How do you grip a surface that mixes greasy side chains with the polar backbone of a β-strand? That is the problem posed by this archaeal Sm domain-containing protein, where a leucine-bearing helix lies beside an isoleucine-rich strand, with lysines nearby. Burying the hydrocarbon is favorable, but any polar group buried with it needs a hydrogen-bond partner.

The target sequence: MRPLTLLMKSVGSNVRLKLKDNSIYVGRLIECDEHMNVILQNAQEIIDEEKRIGYGKIFIRGNNILYIIISPGK

The starting binder, a nanobody: QVQLVETGGGLVQAGGSLRLSCAASGNSFSIYIIGWFRQAPGKQRELVAAIVPAGGADYADSVKGRFTISRDNTKGSVYLQMNSLKPEDTAVYYCAAMNIFGPSLEVHYWGRGTQVTVSS

Predicted structure:
Amino acid sequence: MRPLTLLMKSVGSNVRLKLKDNSIYVGRLIECDEHMNVILQNAQEIIDEEKRIGYGKIFIRGNNILYIIISPGK
Amino acid sequence: QVQLVETGGGLVQAGGSLRLSCAASGNSFSIYIIGWFRQAPGKQRELVAAIVPAGGADYADSVKGRFTISRDNTKGSVYLQMNSLKPEDTAVYYCAAMNIFGPSLEVHYWGRGTQVTVSS
């Protein structure tokens, strides 16, 4: 059982990604590929508890992702 | 803090069925990927079924077609229906909450396990 298979089954879910540079992104997972590159919709970067930066739709390279938390709903 | 509690293990004859339950307790029904692992004596713990929050599931080849994982997000529970059981399915079964970490799955919380014994 591979993480990519479970990630692909999570398309449509909201996710939280921590990148290797310690940045954090949240958004709706709308696509992923065999290299774990992802496209997020309604994406925001979490800067701290009070500050977020909205990006709309973004592409994140799989090799930059440290971990992914998949959660139901908002 | 999530606690996972397995129930439903026991002794069953080959060809029989058993249903395992995993209940999350505490303040969180925040659902990550939930998996059922098993460990037979002298063997490594292996992941046999996993379910993502939206309900998509995947299975190890050794149990595909015989085991079904499901979840009830209202109750905060995950189930493993085990049909057509074989002596080779004898193991301690553990529920686990997991995230994707790089190319791997990382377990954050383990249940204490429940024994399943399938007699010939």

Both chains are numbered sequentially, without an antibody numbering scheme. All structures and outcomes here come from computation, not from measurement.

At the start, the nanobody's CDR1 and CDR2 loops cover target residues including L6 and I70, while CDR3 makes backbone hydrogen bonds to target L66 and I68. Each step applies one or more swaps to the baseline, the best nanobody so far.

## Step 1: A hydroxyl in CDR1

I31→T is predicted to improve binding and becomes the baseline. Isoleucine only grazes target I70, S71 and P72, and threonine does much the same while also brushing I69. A smaller, more polar residue may suit this lightly buried spot.

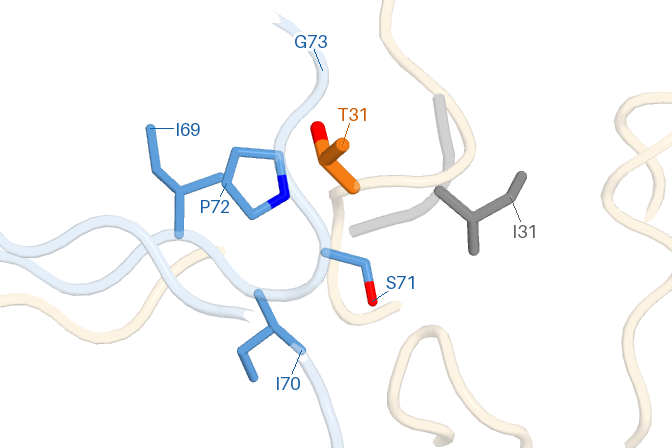
I31→T near target I69, I70, S71 and P72, with the old side chain gray, the new one orange and target residues blue. Here and below, any dashes link polar atoms that lie close in one sampled model; the discussion ignores those that don't recur across predictions.

## Step 2: Across CDR1 and CDR2

T31→Y, I33→Y, A50→L and D58→T together are predicted to be severely damaging. In the baseline, I33 rests against target L6 and I70, and A50 against target M1 and L6. The variant has no reliable placement, so crowding by the larger residues is only a guess.

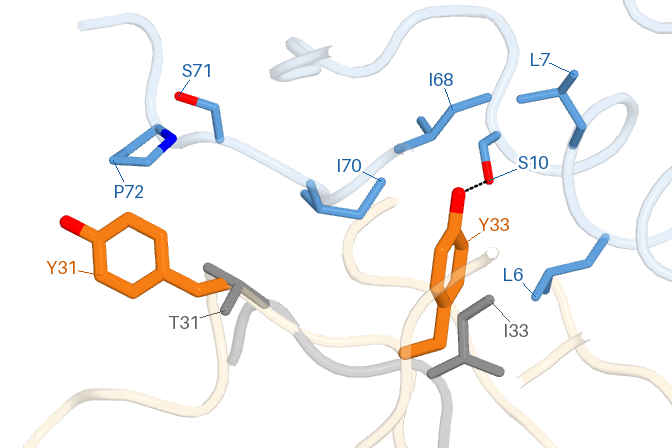
I33→Y and T31→Y, with target L6, L7, S10, I68, I70 and P72.

## Step 3: Arginine and glycine

Y59→R with L105→G is predicted to diminish binding sharply. Y59 in CDR2 merely skims target M1, whereas L105 in CDR3 nestles against target P3 and L6. Glycine would remove that hydrophobic cover, a plausible cause, although the variant's pose is uncertain and neither swap is tested alone.

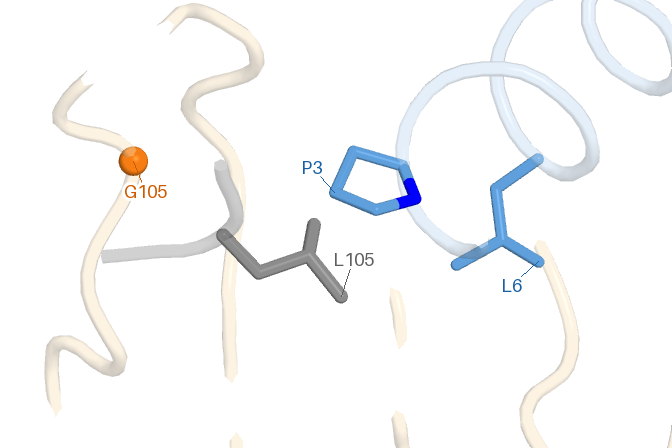
L105→G beside target P3 and L6.

## Step 4: Serine and asparagine

A57→S and G102→N are predicted to boost binding, and both stay. Position 57 in CDR2 keeps its backbone hydrogen bond to target K9. In CDR3, N102 preserves the backbone pairing with target L66 and adds a hydrogen bond to the backbone of I65, which may explain the pair's advantage.

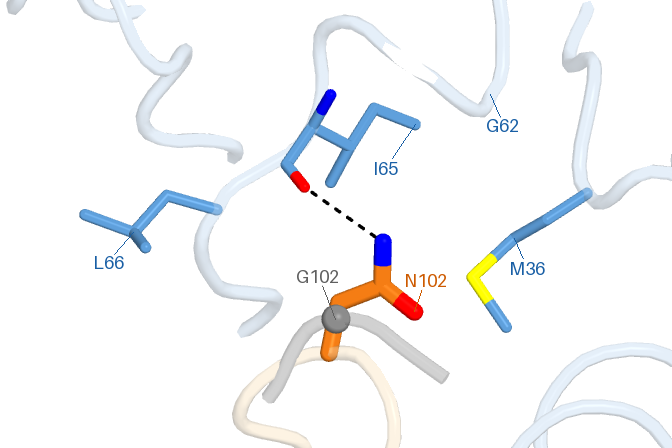
G102→N among target M36, G62, I65 and L66.

## Step 5: A longer amide

N99→Q in CDR3 is predicted to be beneficial and is carried forward. Both amides only brush target I68 and I69, so the local contacts explain little. The effect may be indirect, since the binder's N102 now leans on target M36.

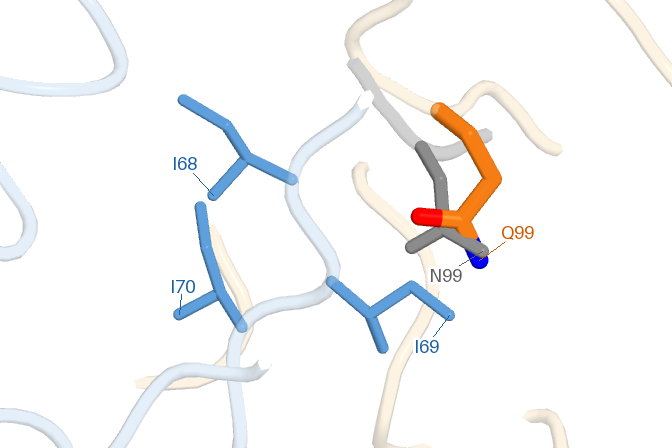
N99→Q beside target I68, I69 and I70.

## Step 6: Mostly CDR2

With V52→I, S57→R, D58→E and F101→L, the nanobody is expected to be a much weaker binder. E58 gains a salt bridge to target K9, and I52 reaches target S10. But R57 loses the backbone hydrogen bond to K9, L101 moves from target Y67 to L66, and the binder's S30 leaves target P72. The new contacts apparently cannot offset the disruption.

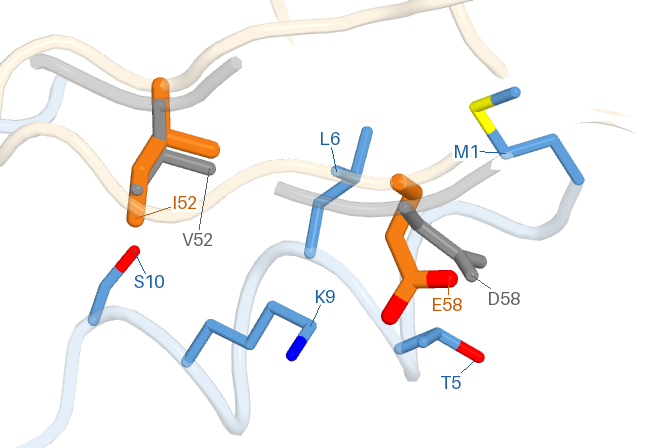
D58→E and V52→I, with target M1, T5, L6, K9 and S10.

## Step 7: An amide at 105

L105→N alone is predicted to impair binding severely, and no dependable pose emerges. Asparagine is close to leucine in size but polar, which suggests that target P3 and L6 need a hydrophobic partner here.

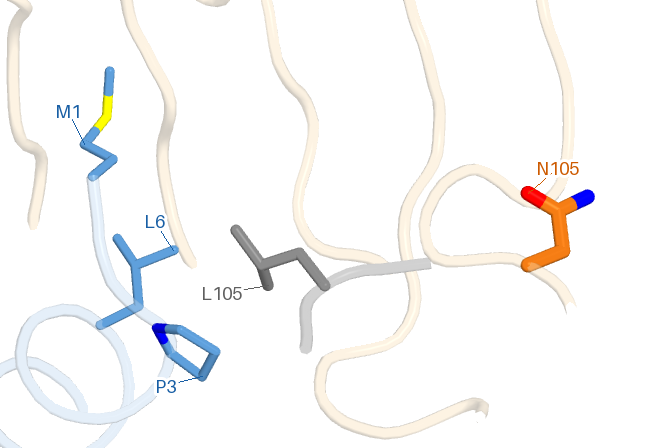
L105→N laid onto the earlier design's pose, near target M1, P3 and L6.

## Step 8: Two flexible side chains

G56→Q with L105→M is predicted to be deleterious. Q56 settles against target K9, and M105 still covers target P3 and L6. Elsewhere, binder D58 shifts from target T5 to K9, V52 loses target K9, and S30 loses target P72. Either swap could be responsible.

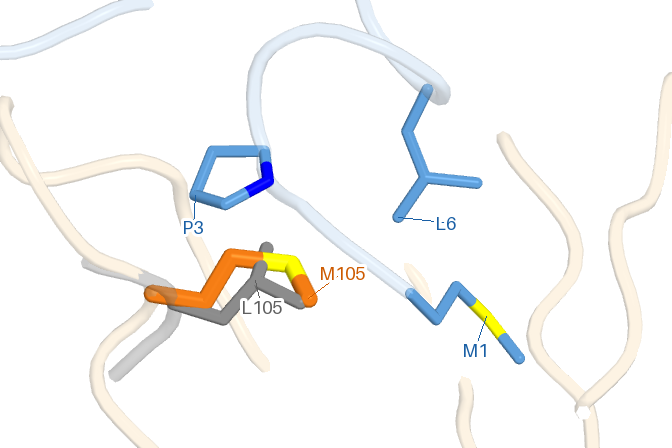
L105→M beside target M1, P3 and L6.

## Step 9: One more carbon at 52

V52→L is predicted to diminish binding. Leucine meets target L6 and K9 just as valine does, but binder A50 loses L6, and D58 trades target T5 for a salt bridge with K9. The extra bulk seems to unsettle its CDR2 neighbors.

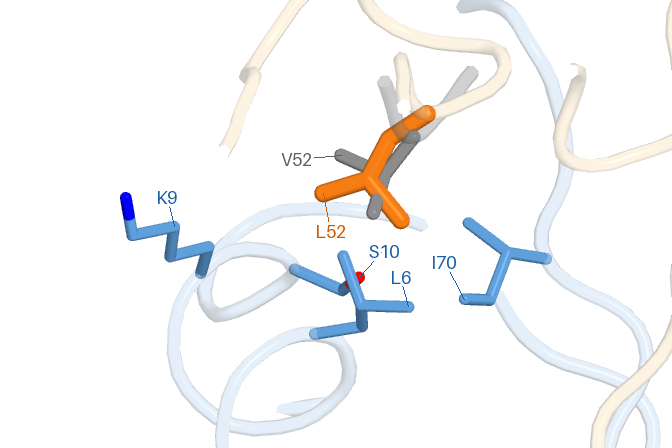
V52→L among target L6, K9, S10 and I70.

## Step 10: Changes in all three loops

T31→V, D58→L, N102→Y and P103→Y are predicted to be strongly deleterious as a set. Y102 hydrogen-bonds to target K20, giving up asparagine's bonds to the G62 and I65 backbone, while Y103 engages target M36, G62 and N63. L58 exchanges target M1 for L6, and binder F101 loses target Y67. These mixed changes point to no single culprit.

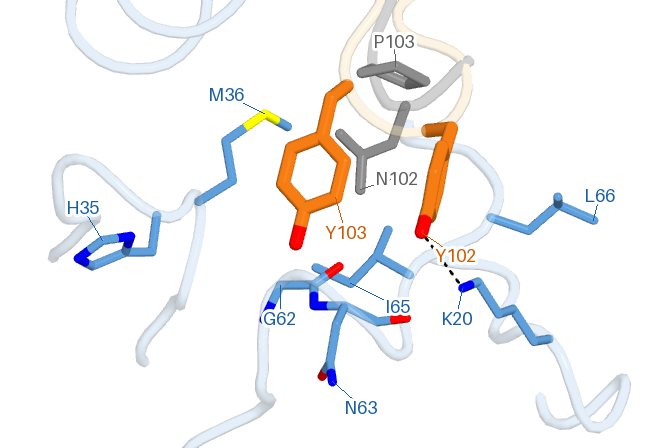
N102→Y and P103→Y, with target K20, M36, G62, N63, I65 and L66.

## Step 11: Neighbors in CDR2

V52→D with P53→I is predicted to impair binding greatly. D52 abandons valine's contacts with target L6 and K9 to touch I70 and hydrogen-bond to S10. I53 adds target S71 to proline's contacts, and the whole pose shifts. Placing a charge among hydrophobic residues and losing proline's rigidity could both be costly.

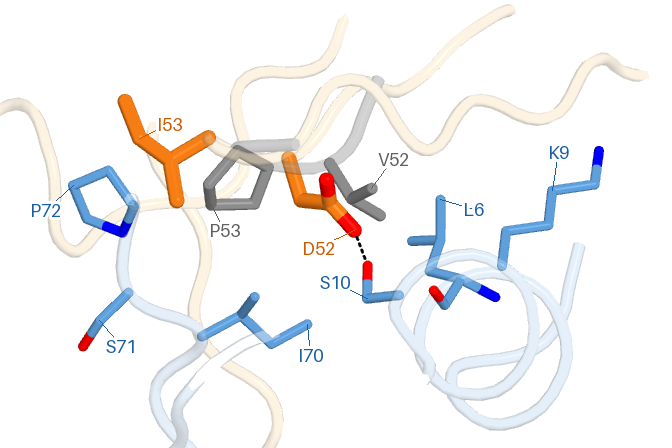
P53→I and V52→D near target L6, K9, S10, I70, S71 and P72.

## Step 12: Rings in CDR3

I100→Y and L105→H are expected to give a far weaker binder. The baseline's I100 fits against target P3, L7 and I68 while pairing with the I68 backbone, and L105 shares P3. The rings may not fit this space, though the variant cannot be placed with confidence.

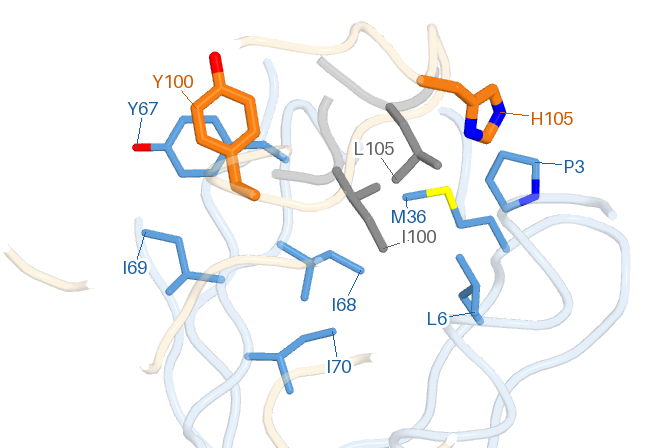
I100→Y and L105→H, with target P3, L6, M36, Y67 and I68.

## Step 13: Threonine and alanine

D58→T with Q99→A is predicted to be highly damaging. T58 keeps target M1 but exchanges T5 for L6, and A99 no longer brushes target I69. The binder's S57 also loses its backbone hydrogen bond to target K9, a possible contributor that echoes step 6.

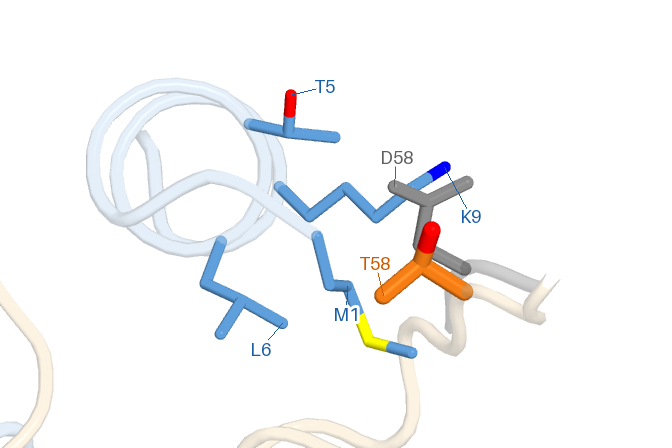
D58→T beside target M1, T5, L6 and K9.

## Step 14: Exchanging hydrophobic residues

F101→M and L105→V are predicted to impair binding. M101 retains target Y67, and V105 retains target P3 and L6. However, binder I100 loses P3 and A50 slides from target L6 to M1, suggesting that side-chain shape matters to the surrounding fit.

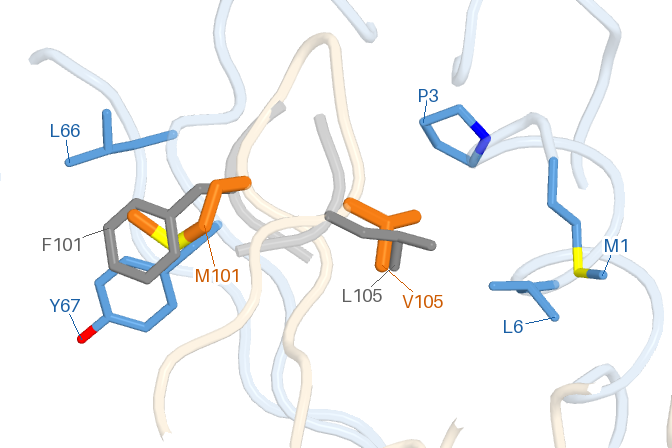
L105→V and F101→M, with target M1, P3, L6, L66 and Y67.

## Step 15: Polar groups in CDR3

F101→Y with P103→N is predicted to be advantageous, replacing the baseline from step 5. Y101 lies against target L66 instead of Y67, and N103 meets target M36, where proline only grazed P3. Between them, N102 gives up target M36, G62 and I65 for a hydrogen bond to K20. The gain may come from this reshuffling as a whole.

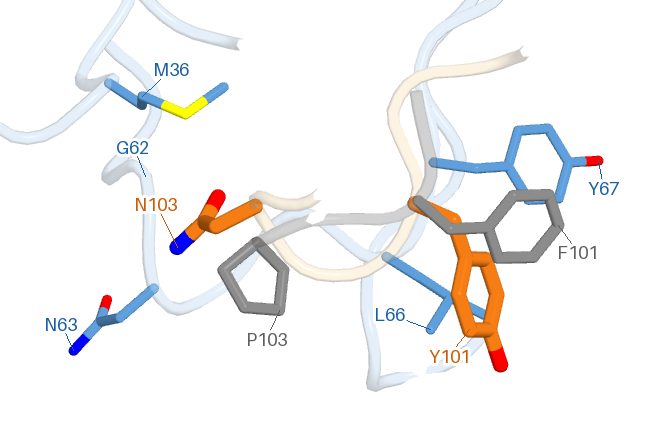
F101→Y and P103→N near target M36, G62, N63, L66 and Y67.

## Step 16: Around the interface

I34→M, S104→K, E106→R and H108→N are predicted to boost binding, and all are kept. Position 104 skims target P3 before and after, and the others make no lasting target contact. The nanobody becomes more positive and its Q99 gains contact with target Y67, but the contacts offer no clear explanation.

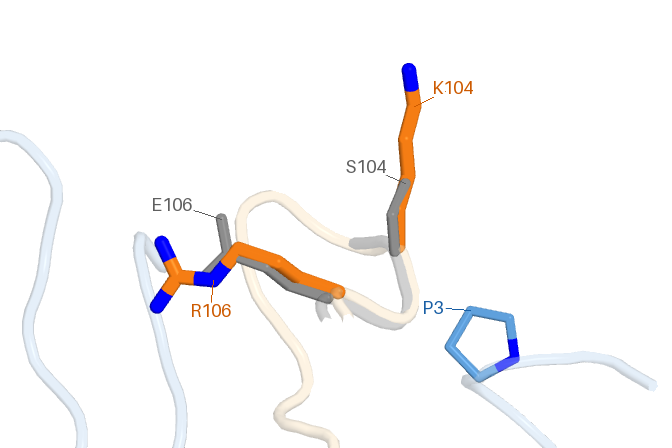
S104→K and E106→R, shown with target P3.

## Step 17: A ring at 103

N103→Y is predicted to be neutral, so the baseline keeps asparagine. Both residues rest on target M36. Tyrosine also covers target G62 and N63, and its hydrogen bond goes to the backbone of N63 instead of G62. The broader contact brings no evident gain.

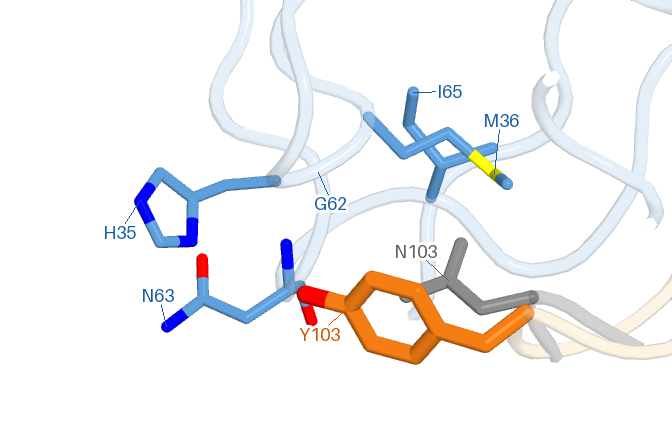
N103→Y among target H35, M36, G62, N63 and I65.

## What this target wants

The best design is the one from step 16, expected to be a far stronger binder than the starting nanobody.

Its sequence: QVQLVETGGGLVQAGGSLRLSCAASGNSFSTYIMGWFRQAPGKQRELVAAIVPAGGSDYADSVKGRFTISRDNTKGSVYLQMNSLKPEDTAVYYCAAMQIYNNKLRVNYWGRGTQVTVSS

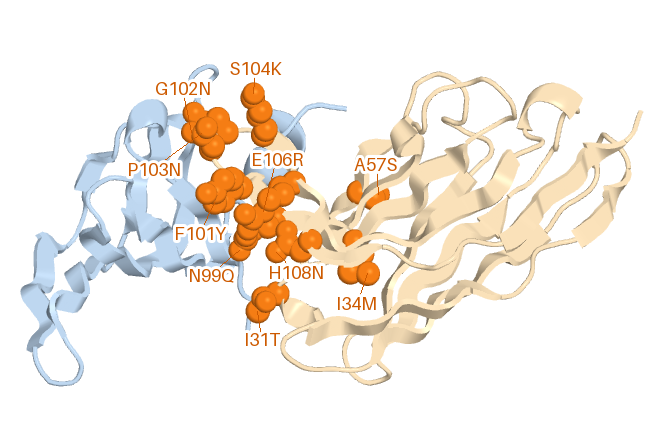
The final complex, with the target pale blue, the binder pale orange and side chains that differ from the start as orange spheres.

The predictions favor a hydrophobic center of closely fitting aliphatic residues. Binder I33, A50, V52 and L105 surround target L6, I100 spans target P3, L7, M36 and I68, and P53 covers target I70 and P72. The clearest evidence is for valine at 52 and leucine at 105, where single swaps are predicted to weaken binding.

Around that center, they favor backbone hydrogen bonds from binder positions 100 and 102 to target I68 and L66, and from 57 to target K9. Polar residues suit the edges, including T31, D58, Q99 and N102, which reaches target K20. An aromatic ring at 101 lies over target L66 and Y67, while 103 accepts asparagine or tyrosine against target M36.

The predictions disfavor a polar residue at 105 and extra bulk at 52. More tentatively, because those swaps come in groups, they argue against a charge at 52, rings at 33 or 100, and replacing D58. A salt bridge to target K9 does not appear to be worth disturbing the fit around it.